User: What surface is there for a binder to cover on the flagellar basal body rod FlgEFG protein from Rhodothalassium salexigens?

The target sequence, possibly a single domain, is: MTIDSAQATAIAGLQAAQTSFETSAVRLSQSAAGGAEGRIVKDIVDLRRSAVAFDANVRTVKASDEMLDTLLDRVDERA

The starting 92-residue minibinder is: SEKELAIEGLDLLKEFLKEVKDFLPEYAGVIDKMIEAVDLKREYVISGGKDFKEKKRELLKSIEEDLPKLEKTKFSRTIKALFRVVKGFMAN

Co-folded model of the target and the binder:
Amino acid sequence: MTIDSAQATAIAGLQAAQTSFETSAVRLSQSAAGGAEGRIVKDIVDLRRSAVAFDANVRTVKASDEMLDTLLDRVDERA
Amino acid sequence: SEKELAIEGLDLLKEFLKEVKDFLPEYAGVIDKMIEAVDLKREYVISGGKDFKEKKRELLKSIEEDLPKLEKTKFSRTIKALFRVVKGFMAN
């Protein structure tokens, strides 16, 4: 197990978490706009859950300082 | 009650926006505007202020003017998703 392997896994996880967060955000936005109060609480819980996964992946990337610099310098261009 | 759920949702959203600001500080400017929008809606839910619609329009316009500047950045999709949530809460 290498740092590069852990970093690649975290970046892939970050992309997946970003997509999941976007899906949850759309649902919450629709529930909030439509006044569907019973769904708002569930949608907030789902958003928080996706945010926890997102945060965990960001923390892993930031713990690898060199790979964080690479992420900020357009990692998706050089992956 | 429905108002209590709305306030709880706004409070959870605000705490989440603060967390995102902490780990994506390059987006702090637009996130602070989103937090201001959440605070504005919270005040409206509690007090029913007459100026809410005009203040909302100005603040959302300011955020929308910031979004194109972020299109080049790695987390622009995340910021747009956050703004979509904020707009949903502001619609009611």

Model: The surface is almost entirely helical. Hydrophobic target residues such as Leu14, Phe21, Leu28, Ile40, Ile44, Phe54 and Val58 lie alongside charged ones such as Glu22, Arg48, Asp55 and Arg59. All structures and binding changes here come from computational prediction, not laboratory measurement. Each mutant is made from the incumbent, meaning the best design so far. Initially that is the starting binder, which has no reliable placement on the target and so no assignable contacts.

User: E2K reverses a charge in the binder's first helix. Which binds more tightly, mutant or incumbent?

Model: Neither; they are predicted to be about equivalent. The new Lys2 rests against target Glu37, but the opposite charges bring no evident gain, and the mutation is dropped.

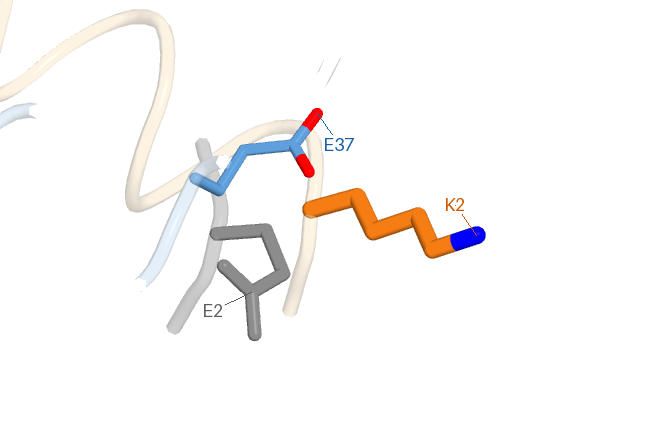
E2K is shown with the old side chain in gray, the new one in orange and target Glu37 in blue. These views use one predicted model apiece and draw its polar contacts as dashes; the description keeps to bonds found in a majority of the models.

User: Would adding bulk to the first helix with G9I and a hydroxyl with F23Y improve our hit?

Model: No, the predicted change is lateral. The mutant also lacks a dependable pose, so it says little about either position, and the incumbent stays.

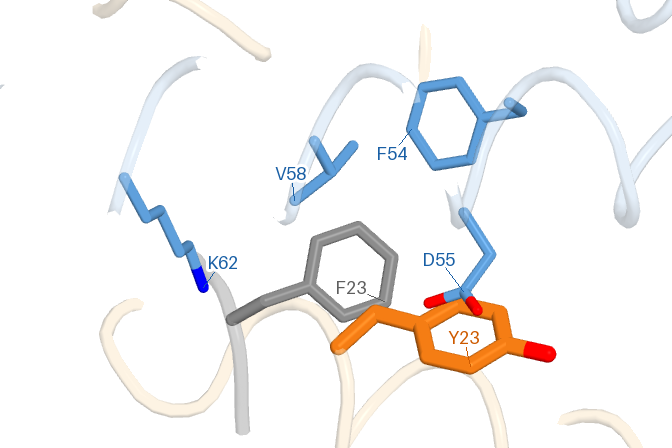
F23Y is shown with target Phe54, Asp55, Val58 and Lys62.

User: How does L60Y, which puts an aromatic ring in the third helix, affect the bound state?

Model: The modelled bound state is essentially unaltered in stability. There are no trustworthy contacts to interpret, and the binder keeps Leu60.

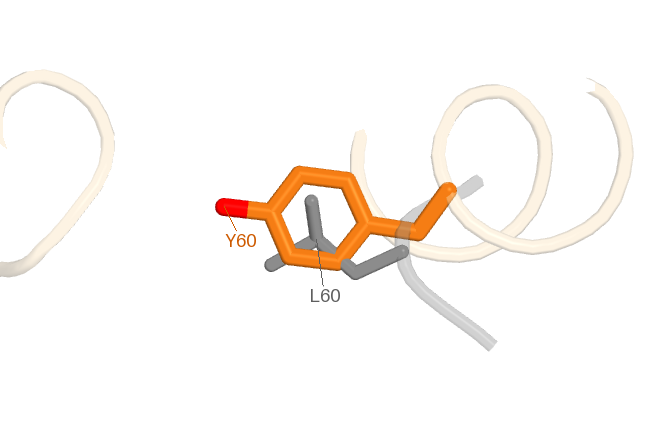
L60Y is shown with no target residue near enough to draw.

User: L12I moves a side-chain branch closer to the backbone of the first helix. Does this mutant or the incumbent bind more tightly?

Model: They look equivalent in the predictions. Placement remains uncertain, and the mutation is set aside.

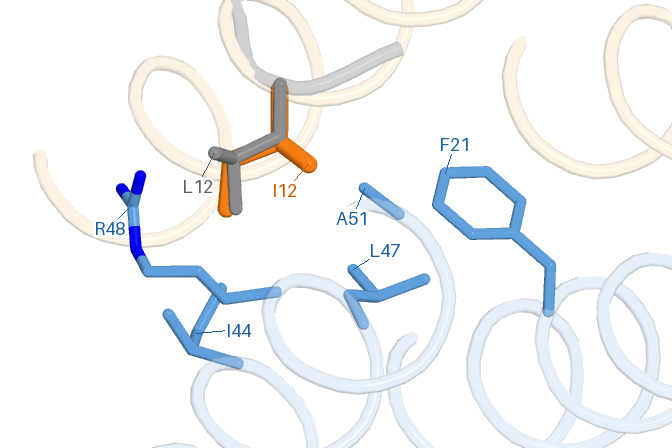
L12I is shown with target Phe21, Ile44, Leu47, Arg48 and Ala51, the old binder laid onto the new pose.

User: Would pairing L12I with E2D, which shortens an acidic side chain, be an improvement?

Model: No, it is computed to be a sideways step. These conservative mutations leave the pose unresolved, so the starting design remains the incumbent.

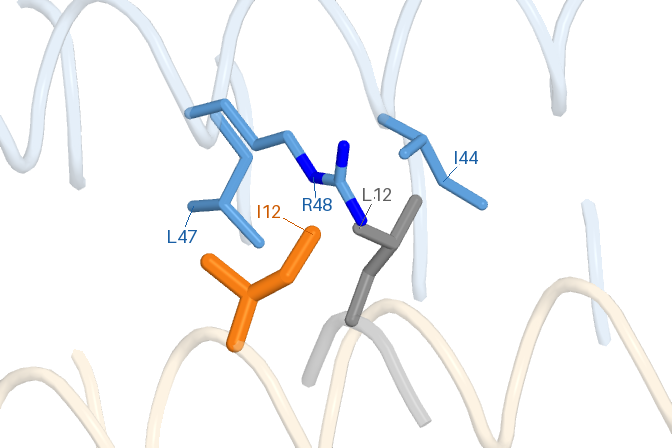
L12I is shown with target Ile44, Leu47 and Arg48.

User: E26M exchanges a charge in a binder loop for a flexible hydrophobic side chain. What happens to the bound state?

Model: Its predicted stability is about the same. Met26 finds no consistent partner on the target, which may be why, and it is not kept.

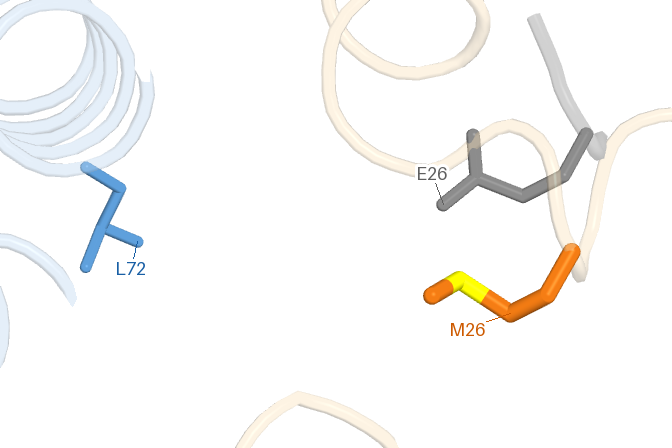
E26M is shown with target Leu72.

User: Compare the incumbent with a mutant carrying L17F in the first helix and R77G in the fourth. Which binds more tightly?

Model: The mutant is predicted to, and it becomes the incumbent, now with a defined pose. Its Phe17 has no lasting target contact, while Gly77 just grazes target Gln18 and Glu22. Removing the long arginine may let the fourth helix settle against the target, or Phe17 may adjust the binder's own packing. Neither mutation can be credited alone.

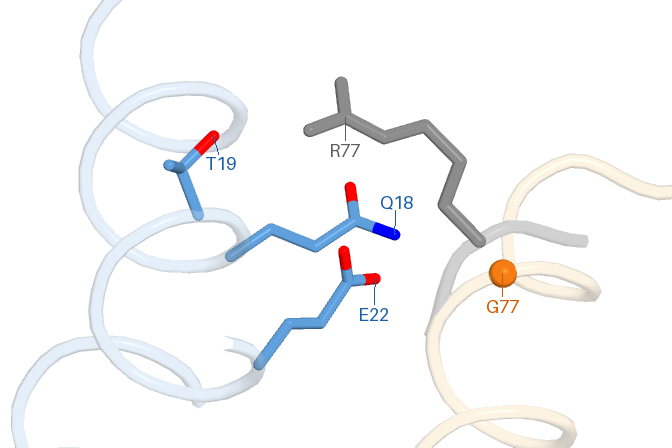
R77G is shown with target Gln18, Thr19 and Glu22.

User: Binder Glu19, in the first helix, forms a salt bridge with target Arg48, and Phe89, in the fourth, lies against target Leu28, Ala32 and Ile40. Would E19I with F89M improve our hit?

Model: No, it is a predicted setback, and the incumbent stays. The pose becomes uncertain. Isoleucine cannot form the salt bridge, and methionine may cover the hydrophobic patch less well than a ring; either could be responsible.

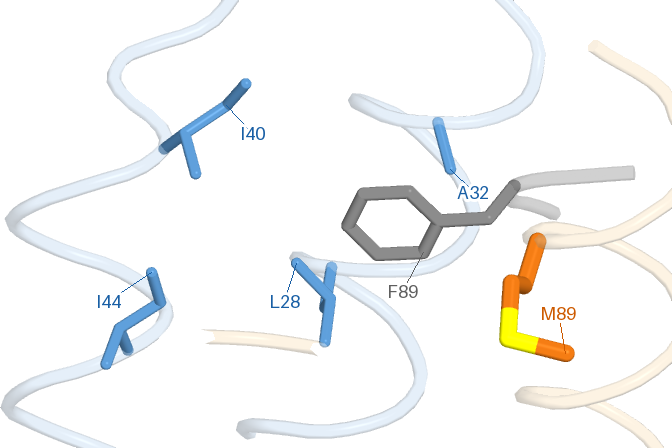
F89M is shown with target Leu28, Ala32, Ile40 and Ile44.

User: Binder Phe16 nestles among target Phe21, Leu47, Arg48 and Ala51, while binder Gly88 shares a backbone hydrogen bond with target Ala33. How would you characterise F16A with G88P?

Model: The modelled bound state is destabilised, and both mutations are discarded. No clear pose remains. Proline lacks an amide hydrogen and may distort the fourth helix, while alanine may offer too little packing from the first. This does not establish that position 16 needs a ring.

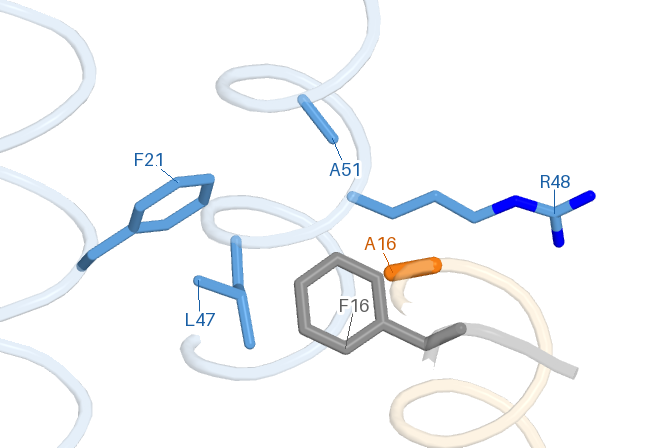
F16A is shown with target Phe21, Leu47, Arg48 and Ala51.

User: Binder Phe75 reaches from a loop to target Leu14, Phe54 and Val58, whereas Ala91, in the fourth helix, has no regular partner. Which binds more tightly, the incumbent or F75H with A91E?

Model: The incumbent, by a wide predicted margin, so it stays. The mutant cannot be placed reliably. Polar histidine probably suits that hydrophobic patch poorly, though the added charge at position 91 could contribute.

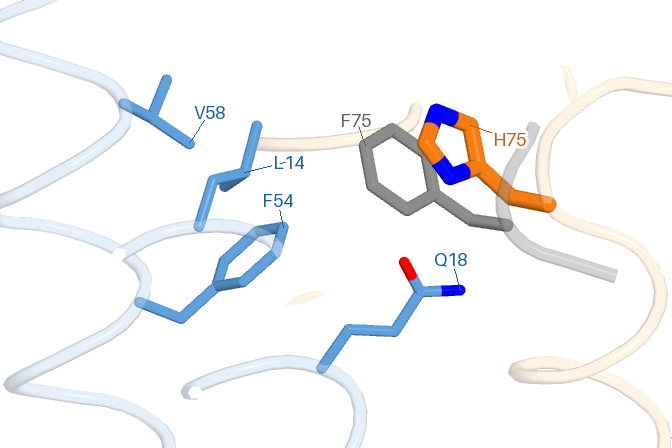
F75H is shown with target Leu14, Gln18, Phe54 and Val58.

User: Binder Glu26 brushes target Lys62, and Phe89 still covers target Leu28, Ala32 and Ile40. Would switching to E26K with F89Y help?

Model: No, binding is expected to weaken, and neither is kept. With no dependable pose, the cause is conjecture: lysine might repel target Lys62, or the tyrosine hydroxyl might be costly to bury among nonpolar side chains.

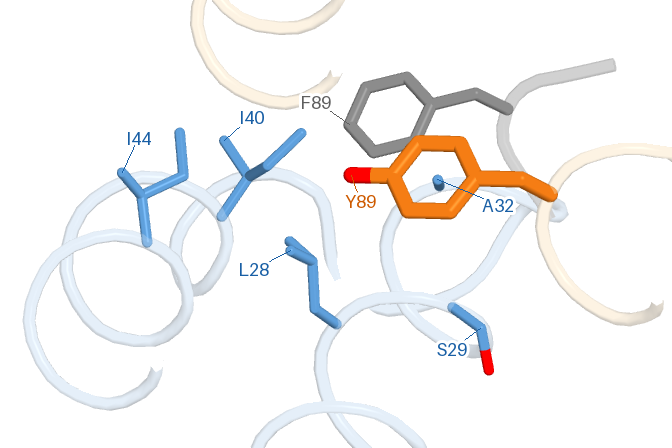
F89Y is shown with target Leu28, Ser29, Ala32, Ile40 and Ile44.

User: Binder Gly9 only skims target Ile44, and loop residue Lys74 lightly meets target Leu14, Gln18, Val61 and Asp65. What is the impact of G9A with K74R?

Model: The predicted bound state is greatly stabilised, making this mutant the incumbent. Ala9 lightly touches target Ile40, Val41 and Ile44, and Arg74 grazes target Ile11, Leu14, Gln18 and Val61. Elsewhere, binder Phe23 gains packing against target Val58, and binder Thr78 gains a hydrogen bond to target Glu22. Alanine may steady the first helix and help seat the interface, but its effect cannot be separated from that of K74R.

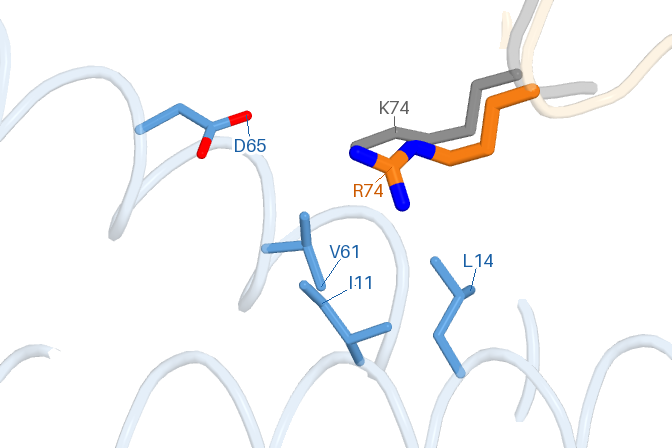
K74R is shown with target Ile11, Leu14, Val61 and Asp65.

User: A9L enlarges that alanine beside target Ile40, Val41 and Ile44, and E19D shortens the acid paired with target Arg48. Is the mutant or the incumbent tighter?

Model: The incumbent is predicted to be far tighter and is retained. The mutant has no convincing placement. Leucine may crowd a close approach between helices, and aspartate may fall short of the arginine.

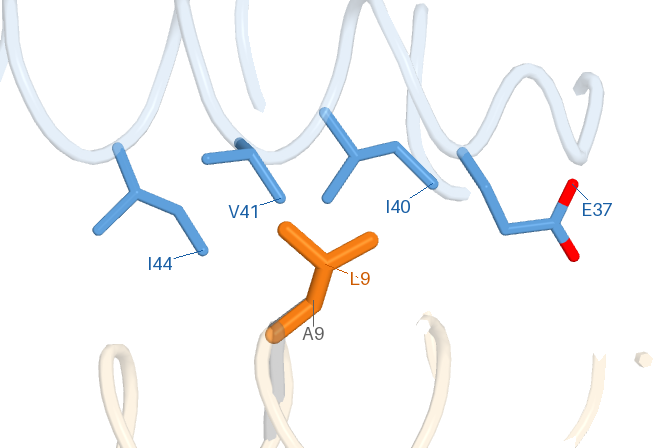
A9L is shown with target Glu37, Ile40, Val41 and Ile44, the mutant laid onto the earlier design's pose.

User: Binder Pro25, in a loop, just reaches target Lys62, and Val85, in the fourth helix, sits against target Ala25, Leu28 and Ser29. Would P25N with V85A improve our hit?

Model: No, the computed setback is large, and both are dropped. The pose is again unresolved. Alanine could leave a gap over the target helix, and losing proline could loosen the loop.

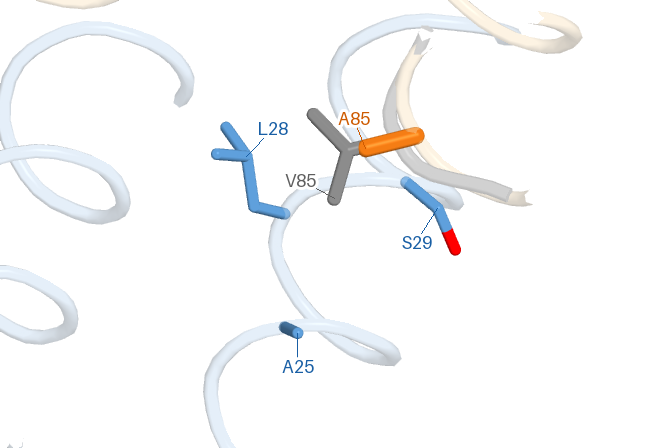
V85A is shown with target Ala25, Leu28 and Ser29, the mutant laid onto the earlier design's pose.

User: F16V alone replaces the ring contacting target Phe21, Leu47, Arg48 and Ala51. How does the bound state respond?

Model: It is strongly stabilised in the prediction, and this mutant becomes the incumbent. Val16 retains contact with target Leu47 and Arg48. Binder Leu12 and Glu19 now pack against target Arg48, and binder Val20 against target Phe21, although binder Leu5 loses target Glu37 and binder Phe75 loses target Val58. A smaller hydrophobic side chain plausibly lets its neighbours on the first helix fit more closely.

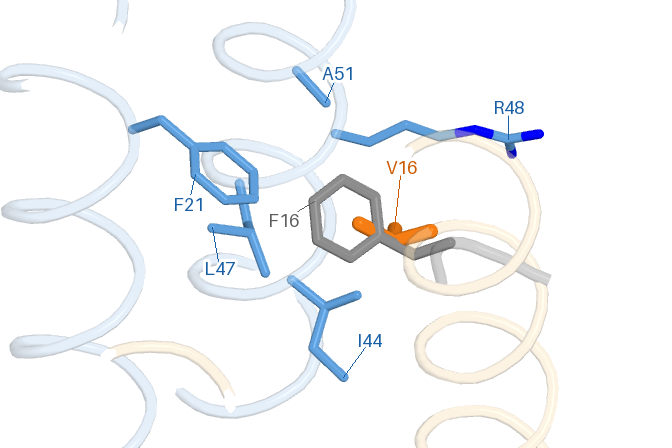
F16V is shown with target Phe21, Ile44, Leu47, Arg48 and Ala51.

User: Binder Ala9 still skims target Ile40, Val41 and Ile44, and Phe75 now leans on target Leu14, Gln18 and Phe54. Which binds more tightly, A9V with F75Q or the incumbent?

Model: The incumbent keeps its place, with much stronger predicted binding. Val9 presses against target Ile40 and Ile44, but Gln75 scarcely reaches target Gln18 and Phe54, and binder Leu12 and Glu19 lose their packing against target Arg48. Glutamine probably sacrifices hydrophobic coverage, while valine may push the first helix out of position.

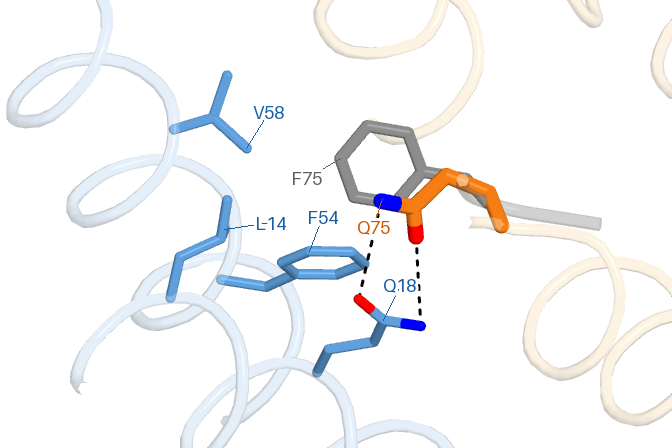
F75Q is shown with target Leu14, Gln18, Phe54 and Val58.

User: Binder Phe23, at the end of the first helix, rests on target Phe54, Asp55 and Val58. Would F23R be an improvement?

Model: No, it is a lateral change in predicted binding, and the incumbent stays. Arg23 lies along target Asp55, Val58 and Arg59, with a salt bridge to Asp55 and a backbone hydrogen bond to target Lys62. Binder Val16 also gains target Phe21. Those gains may be offset by repulsion from target Arg59 and by lost packing, both of binder Glu19 against target Arg48 and of binder positions 23 and 78 against target Phe54.

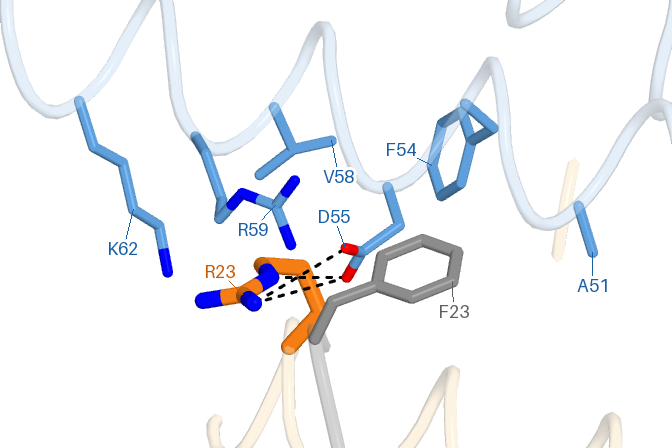
F23R is shown with target Ala51, Phe54, Asp55, Val58, Arg59 and Lys62.

User: Which design is best overall, and what does this target want from a binder?

Model: The best carries G9A, F16V, L17F, K74R and R77G. It is predicted to bind far better than the start, with a confidently modelled interface.

Its sequence is: SEKELAIEALDLLKEVFKEVKDFLPEYAGVIDKMIEAVDLKREYVISGGKDFKEKKRELLKSIEEDLPKLEKTRFSGTIKALFRVVKGFMAN

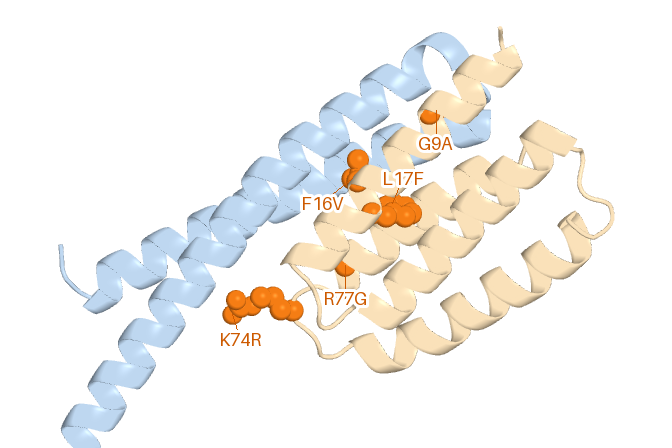
The final complex is shown with the target in pale blue, the binder in pale orange and side chains that differ from the start as orange spheres.

The predictions favor an interface carried by the binder's first and fourth helices and adjoining loops. The first helix supplies aliphatic side chains at Leu12, Val16 and Val20 against target Phe21, Ile44, Leu47 and Arg48. Valine over phenylalanine at position 16 is the only gain traced to a single mutation. Acidic binder residues Glu19 and Asp22 pair with target Arg48 and Arg59 respectively. Binder Phe23 and Leu24 cover target Phe54 and Val58, though arginine serves about as well at position 23.

Around the fourth helix, the predictions favor phenylalanine at binder positions 75 and 89, each on a hydrophobic patch, with valine at 85 between them. Binder Thr78 adds hydrogen bonds to target Gln18 and Glu22, and binder Asn92 to the backbone of target Ala32 and Ala33. Small residues appear to suit binder positions 9 and 77.

The warnings are less certain because they come from paired mutations. The predictions lean against enlarging binder Ala9, replacing Glu19 or Phe89, making position 75 polar, trimming position 16 or 85 to alanine, and putting proline at position 88.